Reading the interface of a minibinder for a bacterial YheU family protein

The starting design is a helical minibinder of 81 residues, modelled with its first two helices lying against the target, a bacterial YheU family protein. Every structure here, and every gain, loss or lack of change in binding, is a computational estimate rather than a measurement.

Target sequence: MSEIDARLIEVPFEQLTPEALQGVLEEYCTRGGYESEISLESRIAEIRRRLAAGQARLVFDPEEGLVNVVERRV

Starting design: MSEEEKIAKREFREFMKALAKSNFTKKQKIKVFQLLIVIYNRFKRKIRKAKDEEEKERLADEGEEHMGRLMEKRAEKFAKQ

Folding the sequences together gives this model.
């Protein structure tokens, strides 16, 4: 079922510098598929809104070396 | 995305994996992670803007060197206890 939550390290997005946060979101959004620059900026803006609203959070997966955006608590 | 950008991304991922496997505390890992992502994104942007392949290769090498020095410096700093 899952050791996933025990392995993940929550990254409080508010503790990231603006440059680091932007970099995280750019890497995440370009990882899963090709998008235009306009589509990329729209996706980043939506994630920023969800983070600010508490609807999403950043988690670092130490085994994969990746930071993911996770919706709601799972 | 250019070949050099792909190399830089792969190298960044390897540094992130090394950070994850380290014995750093969670707070230390978050701090180093922020520095790595900033370095990577700055060099990614420079590589994208570079005018020829020779400059792109130099920038990719420079970015890897910066990230490597960061990891070494932090490992040494944190090992002193």
């Amino acid at each position: 079922m899952s050791e996933i939550d025990a392995r993940l390290i929550e990254v409080p997005f508010e503790q990231l510098t603006p440059e680091a946060l932007q970099g995280v979101l750019e890497e995440y959004c370009t990882r899963g598929g090709y998008e235009s620059e306009i589509s990329l900026e729209s996706r980043i803006a939506e994630i920023r809104r969800r983070l600010a609203a508490g609807q999403a959070r950043l988690v670092f997966d130490p085994e994969e070396g990746l930071v993911n955006v996770v919706e709601r608590r799972v | 995305m250019s070949e050099e950008e792909k190399i830089a991304k792969r190298e960044f991922r390897e540094f992130m994996k090394a950070l994850a496997k380290s014995n750093f505390t969670k707070k230390q890992k978050i701090k180093v992670f922020q520095l790595l992502i900033v370095i990577y994104n700055r060099f990614k942007r420079k590589i994208r803007k570079a005018k020829d392949e020779e400059e792109k290769e130099r920038l990719a090498d420079e970015g890897e060197e910066h990230m490597g020095r960061l990891m070494e410096k932090r490992a040494e700093k944190f090992a002193k206890q």

On the binder's first helix, Arg13, Met16, Lys17 and Ala20 cover the target's strands and loop from Phe60 to Leu66. On the second, Phe33, Gln34, Ile37 and Val38 meet the target's stretch from Gln15 to Val24, while Arg42 and Lys44 form salt bridges with the target's Glu19 and Glu26. Each mutant is built from, and compared with, the working design, which is the most favorable one at that point.

Q: Lys29, on the binder's second helix, only grazes the target's Ile9. What happens with glutamine in its place?

A: Predicted binding is much weaker, and the mutant has no reliable position on the target. So faint a contact does not explain this, though losing a positive charge may matter against an acidic target.

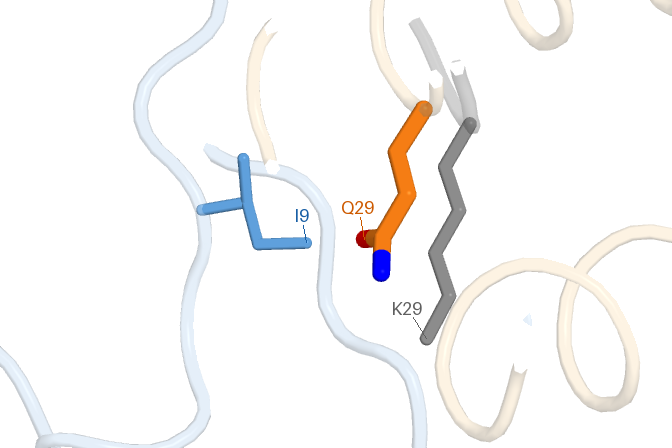
Glutamine in place of Lys29 near the target's Ile9, with the old side chain gray, the new one orange and target residues blue. Throughout, dashed lines are the polar contacts of just the one model drawn; the text follows the consensus of the predictions, so the two can differ.

Q: The binder's Arg13 rests on the target's Leu66, and Val38 on its Glu19 and Ala20. Gln34 hydrogen bonds to the target's backbone at Gln15 and Thr17 and touches its Leu16 and Ala20. What about phenylalanine in place of both Arg13 and Val38, with aspartate in place of Gln34?

A: This mutant is expected to be a far weaker binder, and its placement is uncertain. Aspartate cannot donate hydrogen bonds as glutamine does, and the rings may crowd the interface, but the effects cannot be separated.

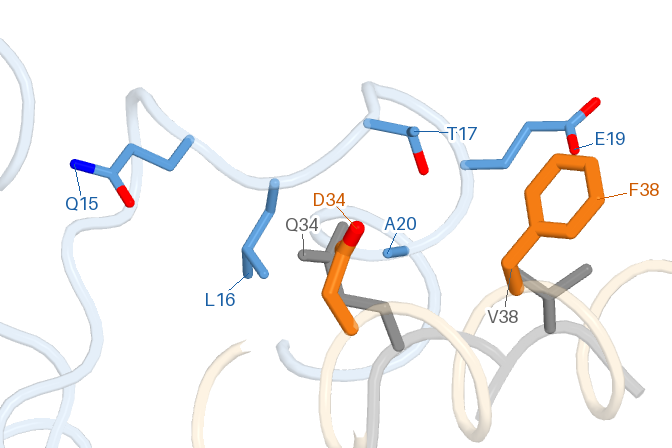
Aspartate in place of Gln34 and phenylalanine in place of Val38, with the target's Gln15, Leu16, Thr17, Glu19 and Ala20.

Q: Lys17, on the binder's first helix, lies against the target's Glu64. How does serine in its place fare?

A: It comes out behind in the prediction. Serine hydrogen bonds to the backbone of the target's Pro62, which apparently does not make up for losing a long, positive side chain beside an acidic loop.

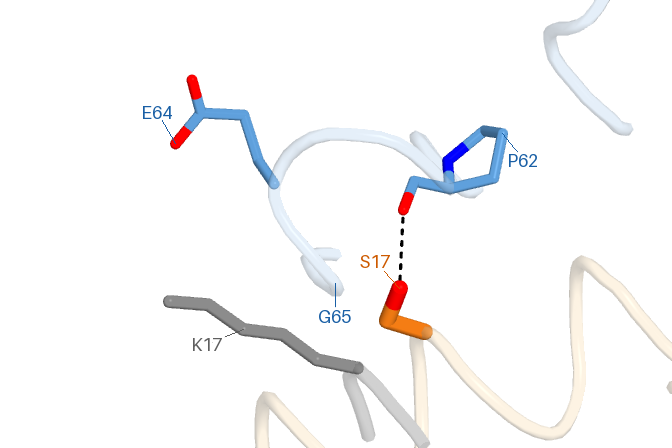
Serine in place of Lys17, with the target's Pro62, Glu64 and Gly65.

Q: The binder's Lys26 touches the target's Ile9, Gln34 bonds to the target's backbone, and Arg42 pairs with its Glu19. What follows from leucine in place of Lys26, methionine in place of Gln34 and glycine in place of Arg42?

A: The trio is predicted to weaken binding greatly, leaving no dependable model of the complex. It removes the groups behind the hydrogen bonds and the salt bridge, and glycine can loosen a helix. Any of these could contribute.

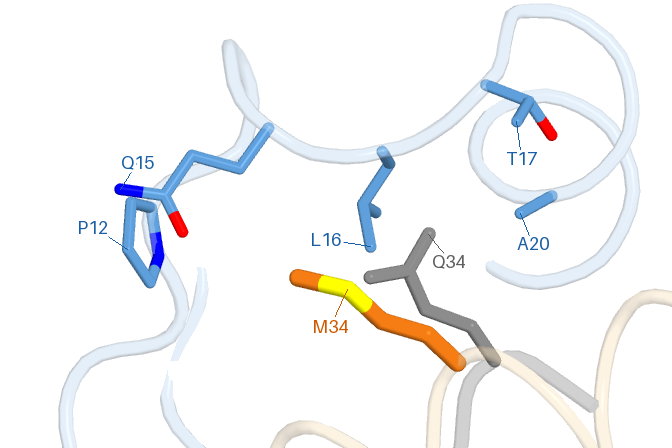
Methionine in place of Gln34, with the target's Pro12, Gln15, Leu16, Thr17 and Ala20.

Q: Phe33, on the binder's second helix, sits against the target's Leu16, Val24 and Val67. What does methionine in its place do?

A: Predicted binding is stronger, and this becomes the working design. Met33 keeps the target's Val67 as a neighbor and reaches its Val11, which the binder's Ile30 now touches too. A flexible, unbranched chain may fit this hydrophobic patch better than a rigid ring.

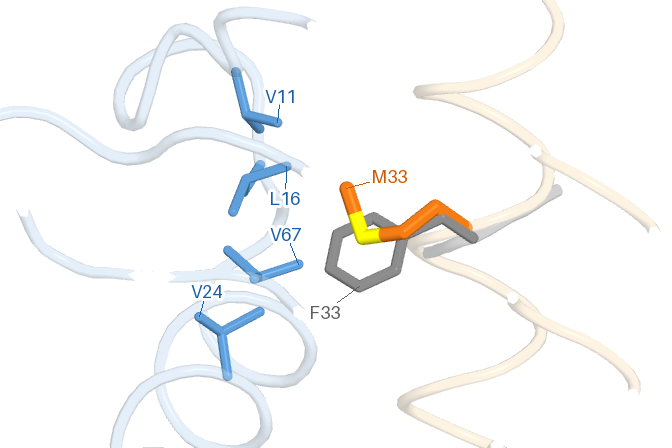
Methionine in place of Phe33, with the target's Val11, Leu16, Val24 and Val67.

Q: The binder's Lys9 brushes the target's Glu27, Thr30 and Arg31. Arg13 rests on the target's Leu66, near the like charge of that Arg31, and Gln34 retains its backbone bonds. What about isoleucine in place of Lys9, leucine in place of Arg13 and glutamate in place of Gln34?

A: The mutant falls far behind in the prediction, with no trustworthy binding arrangement. Any relief of repulsion seems outweighed, perhaps because the binder becomes less positive and loses glutamine's hydrogen bond donor.

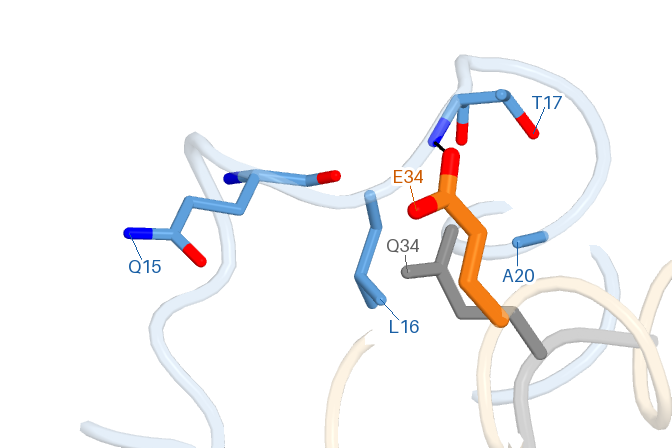
Glutamate in place of Gln34, with the target's Gln15, Leu16, Thr17 and Ala20.

Q: Glu3, at the start of the binder's first helix, has no lasting contact with the target. Does proline in its place matter?

A: Predicted binding is about the same, and the mutation is not kept. Proline also stays clear of the target, and a helix's first turn usually tolerates it.

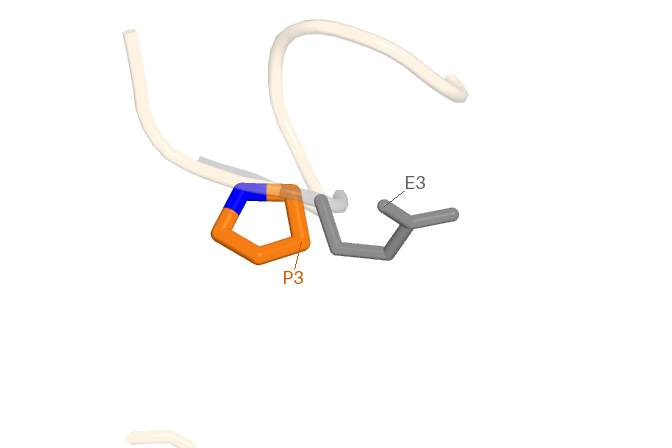
Proline in place of Glu3, with no target residue near enough to draw.

Q: What about methionine in place of the binder's Lys9, which lightly touches the target's Glu27, Thr30 and Arg31?

A: It comes out level in the prediction, so Lys9 stays. Methionine leans on the target's Arg31, and the binder's Arg13 gains a hydrogen bond to the backbone of the target's Glu64. New contacts need not bring a predicted gain.

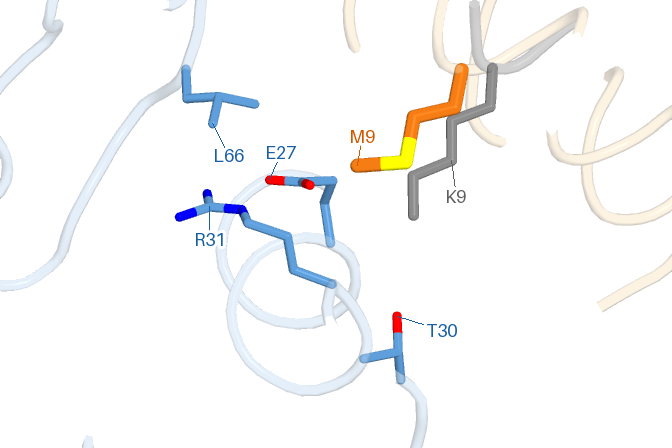
Methionine in place of Lys9, with the target's Glu27, Thr30, Arg31 and Leu66.

Q: Met1, at the binder's tip, makes no steady contact with the target. How does serine in its place fare?

A: Binding is expected to be essentially unchanged, and the working design stands. Serine likewise stays out of the interface.

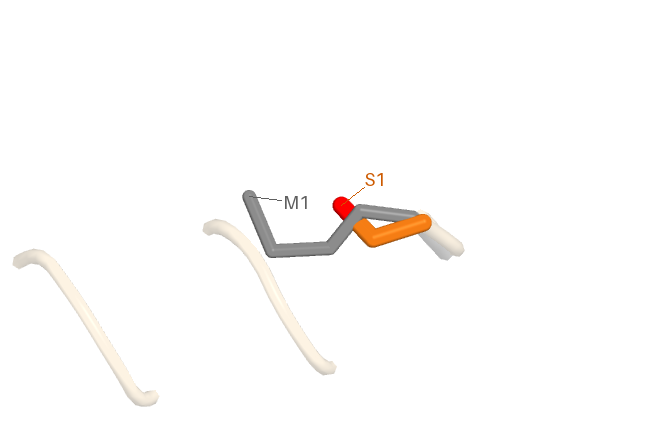
Serine in place of Met1, with no target residue within drawing range.

Q: The binder's Lys9 skims the target's Glu27, Thr30 and Arg31, Lys17 meets its Glu64, and Gln34 bonds to its backbone. What happens with glutamine in place of Lys9, glutamate in place of Lys17 and leucine in place of Gln34?

A: Predicted binding is far weaker, and the mutant cannot be placed with confidence. Plausibly the acidic loop repels the new glutamate, while leucine's side chain cannot hydrogen bond. Neither effect is tested alone.

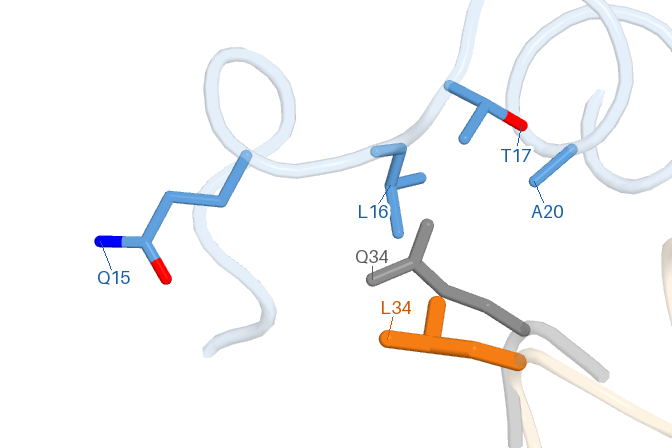
Leucine in place of Gln34, with the target's Gln15, Leu16, Thr17 and Ala20.

Q: The binder's Met1 is away from the target, Lys9 skims the target's Glu27, Thr30 and Arg31, and Ile30 touches its Ile9 and Val11. What about serine in place of Met1, arginine in place of Lys9 and leucine in place of Ile30?

A: This mutant is expected to be a stronger binder, and all three mutations enter the working design. Arg9 forms a salt bridge with the target's Glu27 and lies along its Arg31, bonding to that residue's backbone despite their like charges. Leu30 shifts to the target's Gln15, and Ser1 remains free.

Elsewhere, the binder's Met33 reaches the target's Phe60, Asn41 meets its Gly23, and Arg13 bonds to its backbone at Glu64. Since the serine alone makes no difference, the gain probably comes from arginine, leucine or both.

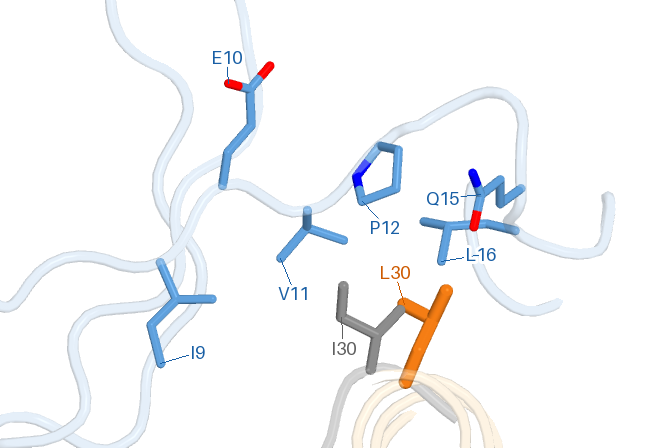
Leucine in place of Ile30, with the target's Ile9, Glu10, Val11, Pro12, Gln15 and Leu16.

Q: The binder's Lys17 now touches the target's Glu63 and Glu64, Leu30 its Gln15, and Met33 its Val11 and Phe60. What follows from valine in place of Lys17, tryptophan in place of Leu30 and leucine in place of Met33?

A: Together they are predicted to weaken binding sharply, and no convincing complex emerges. Valine gives up charge and reach, tryptophan may be too bulky, and branched leucine may fit less well than methionine. Their shares are unknown.

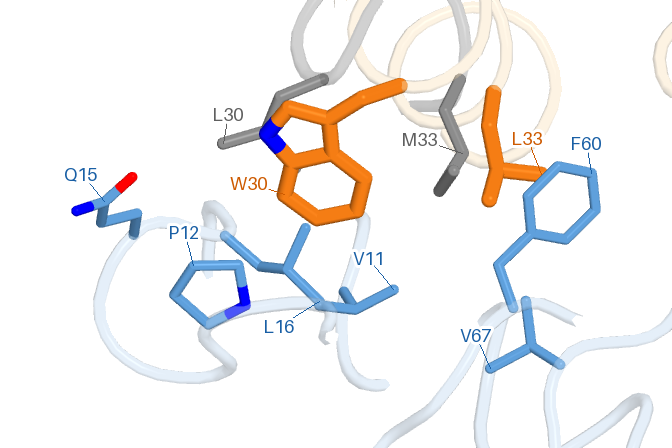
Tryptophan in place of Leu30 and leucine in place of Met33, with the target's Val11, Pro12, Gln15, Leu16, Phe60 and Val67.

Q: Tyr40, on the binder's second helix, just reaches the target's Glu27. What does serine in its place do?

A: It comes out ahead in the prediction and joins the working design. Serine has no steady target contact itself. The binder's Arg9, however, now touches and hydrogen bonds to the target's Thr30, and no longer crowds the like-charged Arg31, while the binder's Arg13 loses its backbone bond. Removing the ring may let Arg9 settle more favorably, an indirect effect.

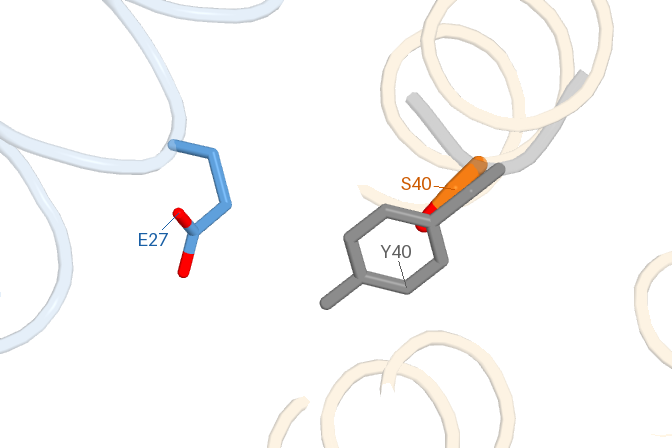
Serine in place of Tyr40, with the target's Glu27.

Q: What about arginine in place of the binder's Lys17, which lies against the target's Glu63 and Glu64?

A: Predicted binding holds about steady, and lysine is retained. Arginine touches the same glutamates, suggesting that either long, positive side chain serves here.

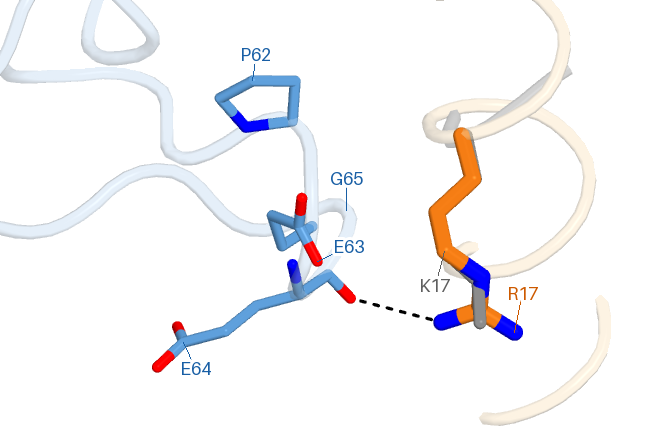
Arginine in place of Lys17, with the target's Pro62, Glu63, Glu64 and Gly65.

Q: The binder's Asn41 rests on the target's Gly23, while the binder's Phe43 and its own Glu64, on the third helix, make no steady target contact. What happens with alanine in place of Asn41, tyrosine in place of Phe43 and aspartate in place of Glu64?

A: The mutant comes out roughly even in the prediction and is not adopted. Alanine only grazes the target's Gly23 and Glu26, and the other two remain outside the interface. The asparagine contact appears dispensable.

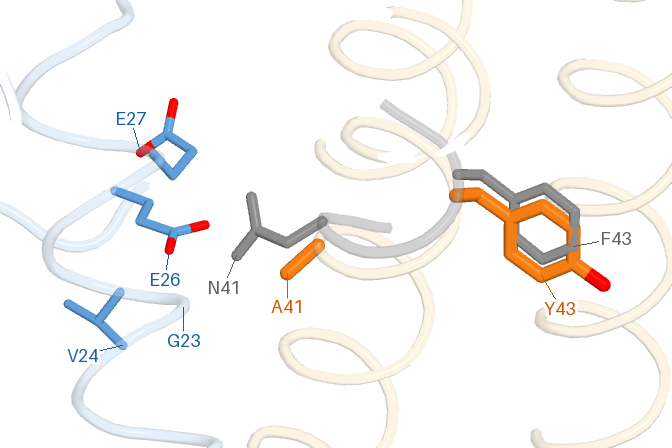
Alanine in place of Asn41 and tyrosine in place of Phe43, with the target's Gly23, Val24, Glu26 and Glu27.

Q: The binder's Arg13 meets the target's Leu66, Lys17 its Glu63 and Glu64, and Ile37 its Gly23 and Val24. How about tyrosine in place of Arg13, alanine in place of Lys17 and leucine in place of Ile37?

A: A much weaker binder is expected, with no reliable placement. Shortening Lys17 is a reasonable suspect, given the serine result there, but the other mutations also reshape contact sites.

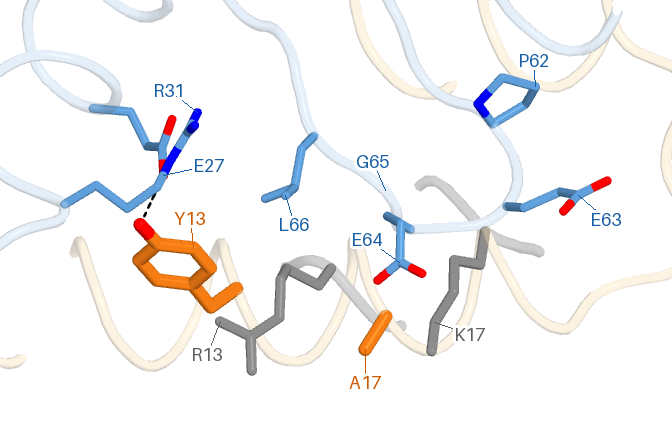
Tyrosine in place of Arg13 and alanine in place of Lys17, with the target's Glu27, Arg31 and Pro62 through Leu66.

Q: The binder's Ala20 nestles against the target's Phe60 and Pro62, Leu30 brushes its Val11, Gln15 and Leu16, and Asn41 touches its Gly23. What about threonine in place of Ala20, lysine in place of Leu30 and histidine in place of Asn41?

A: Predicted binding is much weaker. The binder's Lys30 and Gln34 gain hydrogen bonds to the target's Gln15, and His41 still meets its Gly23. However, the binder's Thr20 keeps only the target's Pro62, Met33 also loses the target's Phe60, and Lys17 loses its Glu63. The added bonds may not repay the loosened packing around Phe60, though no mutation is isolated.

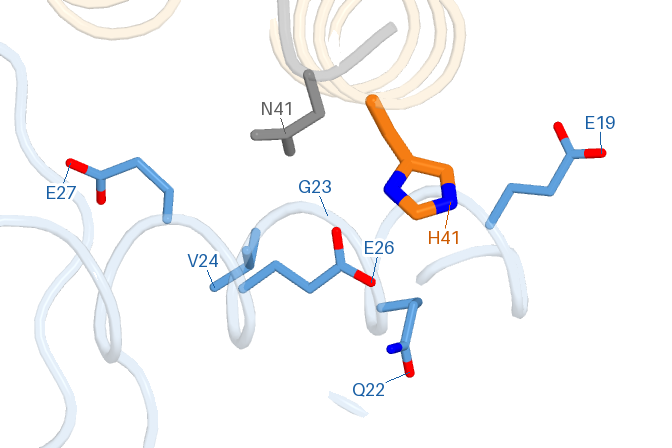
Histidine in place of Asn41, with the target's Glu19, Gln22, Gly23, Val24, Glu26 and Glu27.

The best design overall has serine in place of Met1, arginine in place of Lys9, leucine in place of Ile30, methionine in place of Phe33 and serine in place of Tyr40. It is expected to be a far stronger binder than the start, and its interface is modelled with confidence.

Final design: SSEEEKIARREFREFMKALAKSNFTKKQKLKVMQLLIVISNRFKRKIRKAKDEEEKERLADEGEEHMGRLMEKRAEKFAKQ

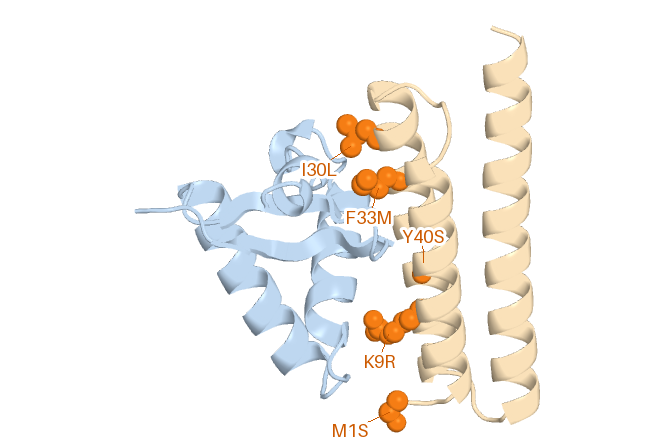
The whole final complex, with the target pale blue, the binder pale orange and side chains that differ from the start as orange spheres.

The predictions favor a hydrophobic center. The binder's Met16, small Ala20 and flexible Met33 gather around the target's Phe60, with Met33 also reaching its Val11, while the binder's Ile37 and Val38 lie along the target's helix from Glu19 to Val24. The binder's Gln34 supplies an amide that bonds to the target's backbone at Thr17. Every mutant replacing it falls far behind in the prediction, though always alongside other mutations. The same holds for the binder's Arg13, which rests on the target's Leu66.

Around that center, the predictions favor long, positive side chains facing the target's acids: arginine at binder position 9 for Glu27, lysine or arginine at 17 for Glu63 and Glu64, and arginine at 45 for Glu26. The binder's Arg48 adds a contact with the target's Tyr34. Small serine is preferred to tyrosine at binder position 40, and leucine at 30 is favored as part of a group.

The predictions argue against shortening the binder's Lys17 or trading its Lys29 for glutamine. Less certainly, they also argue against added acids at the interface and against bulky or charged residues at binder position 30.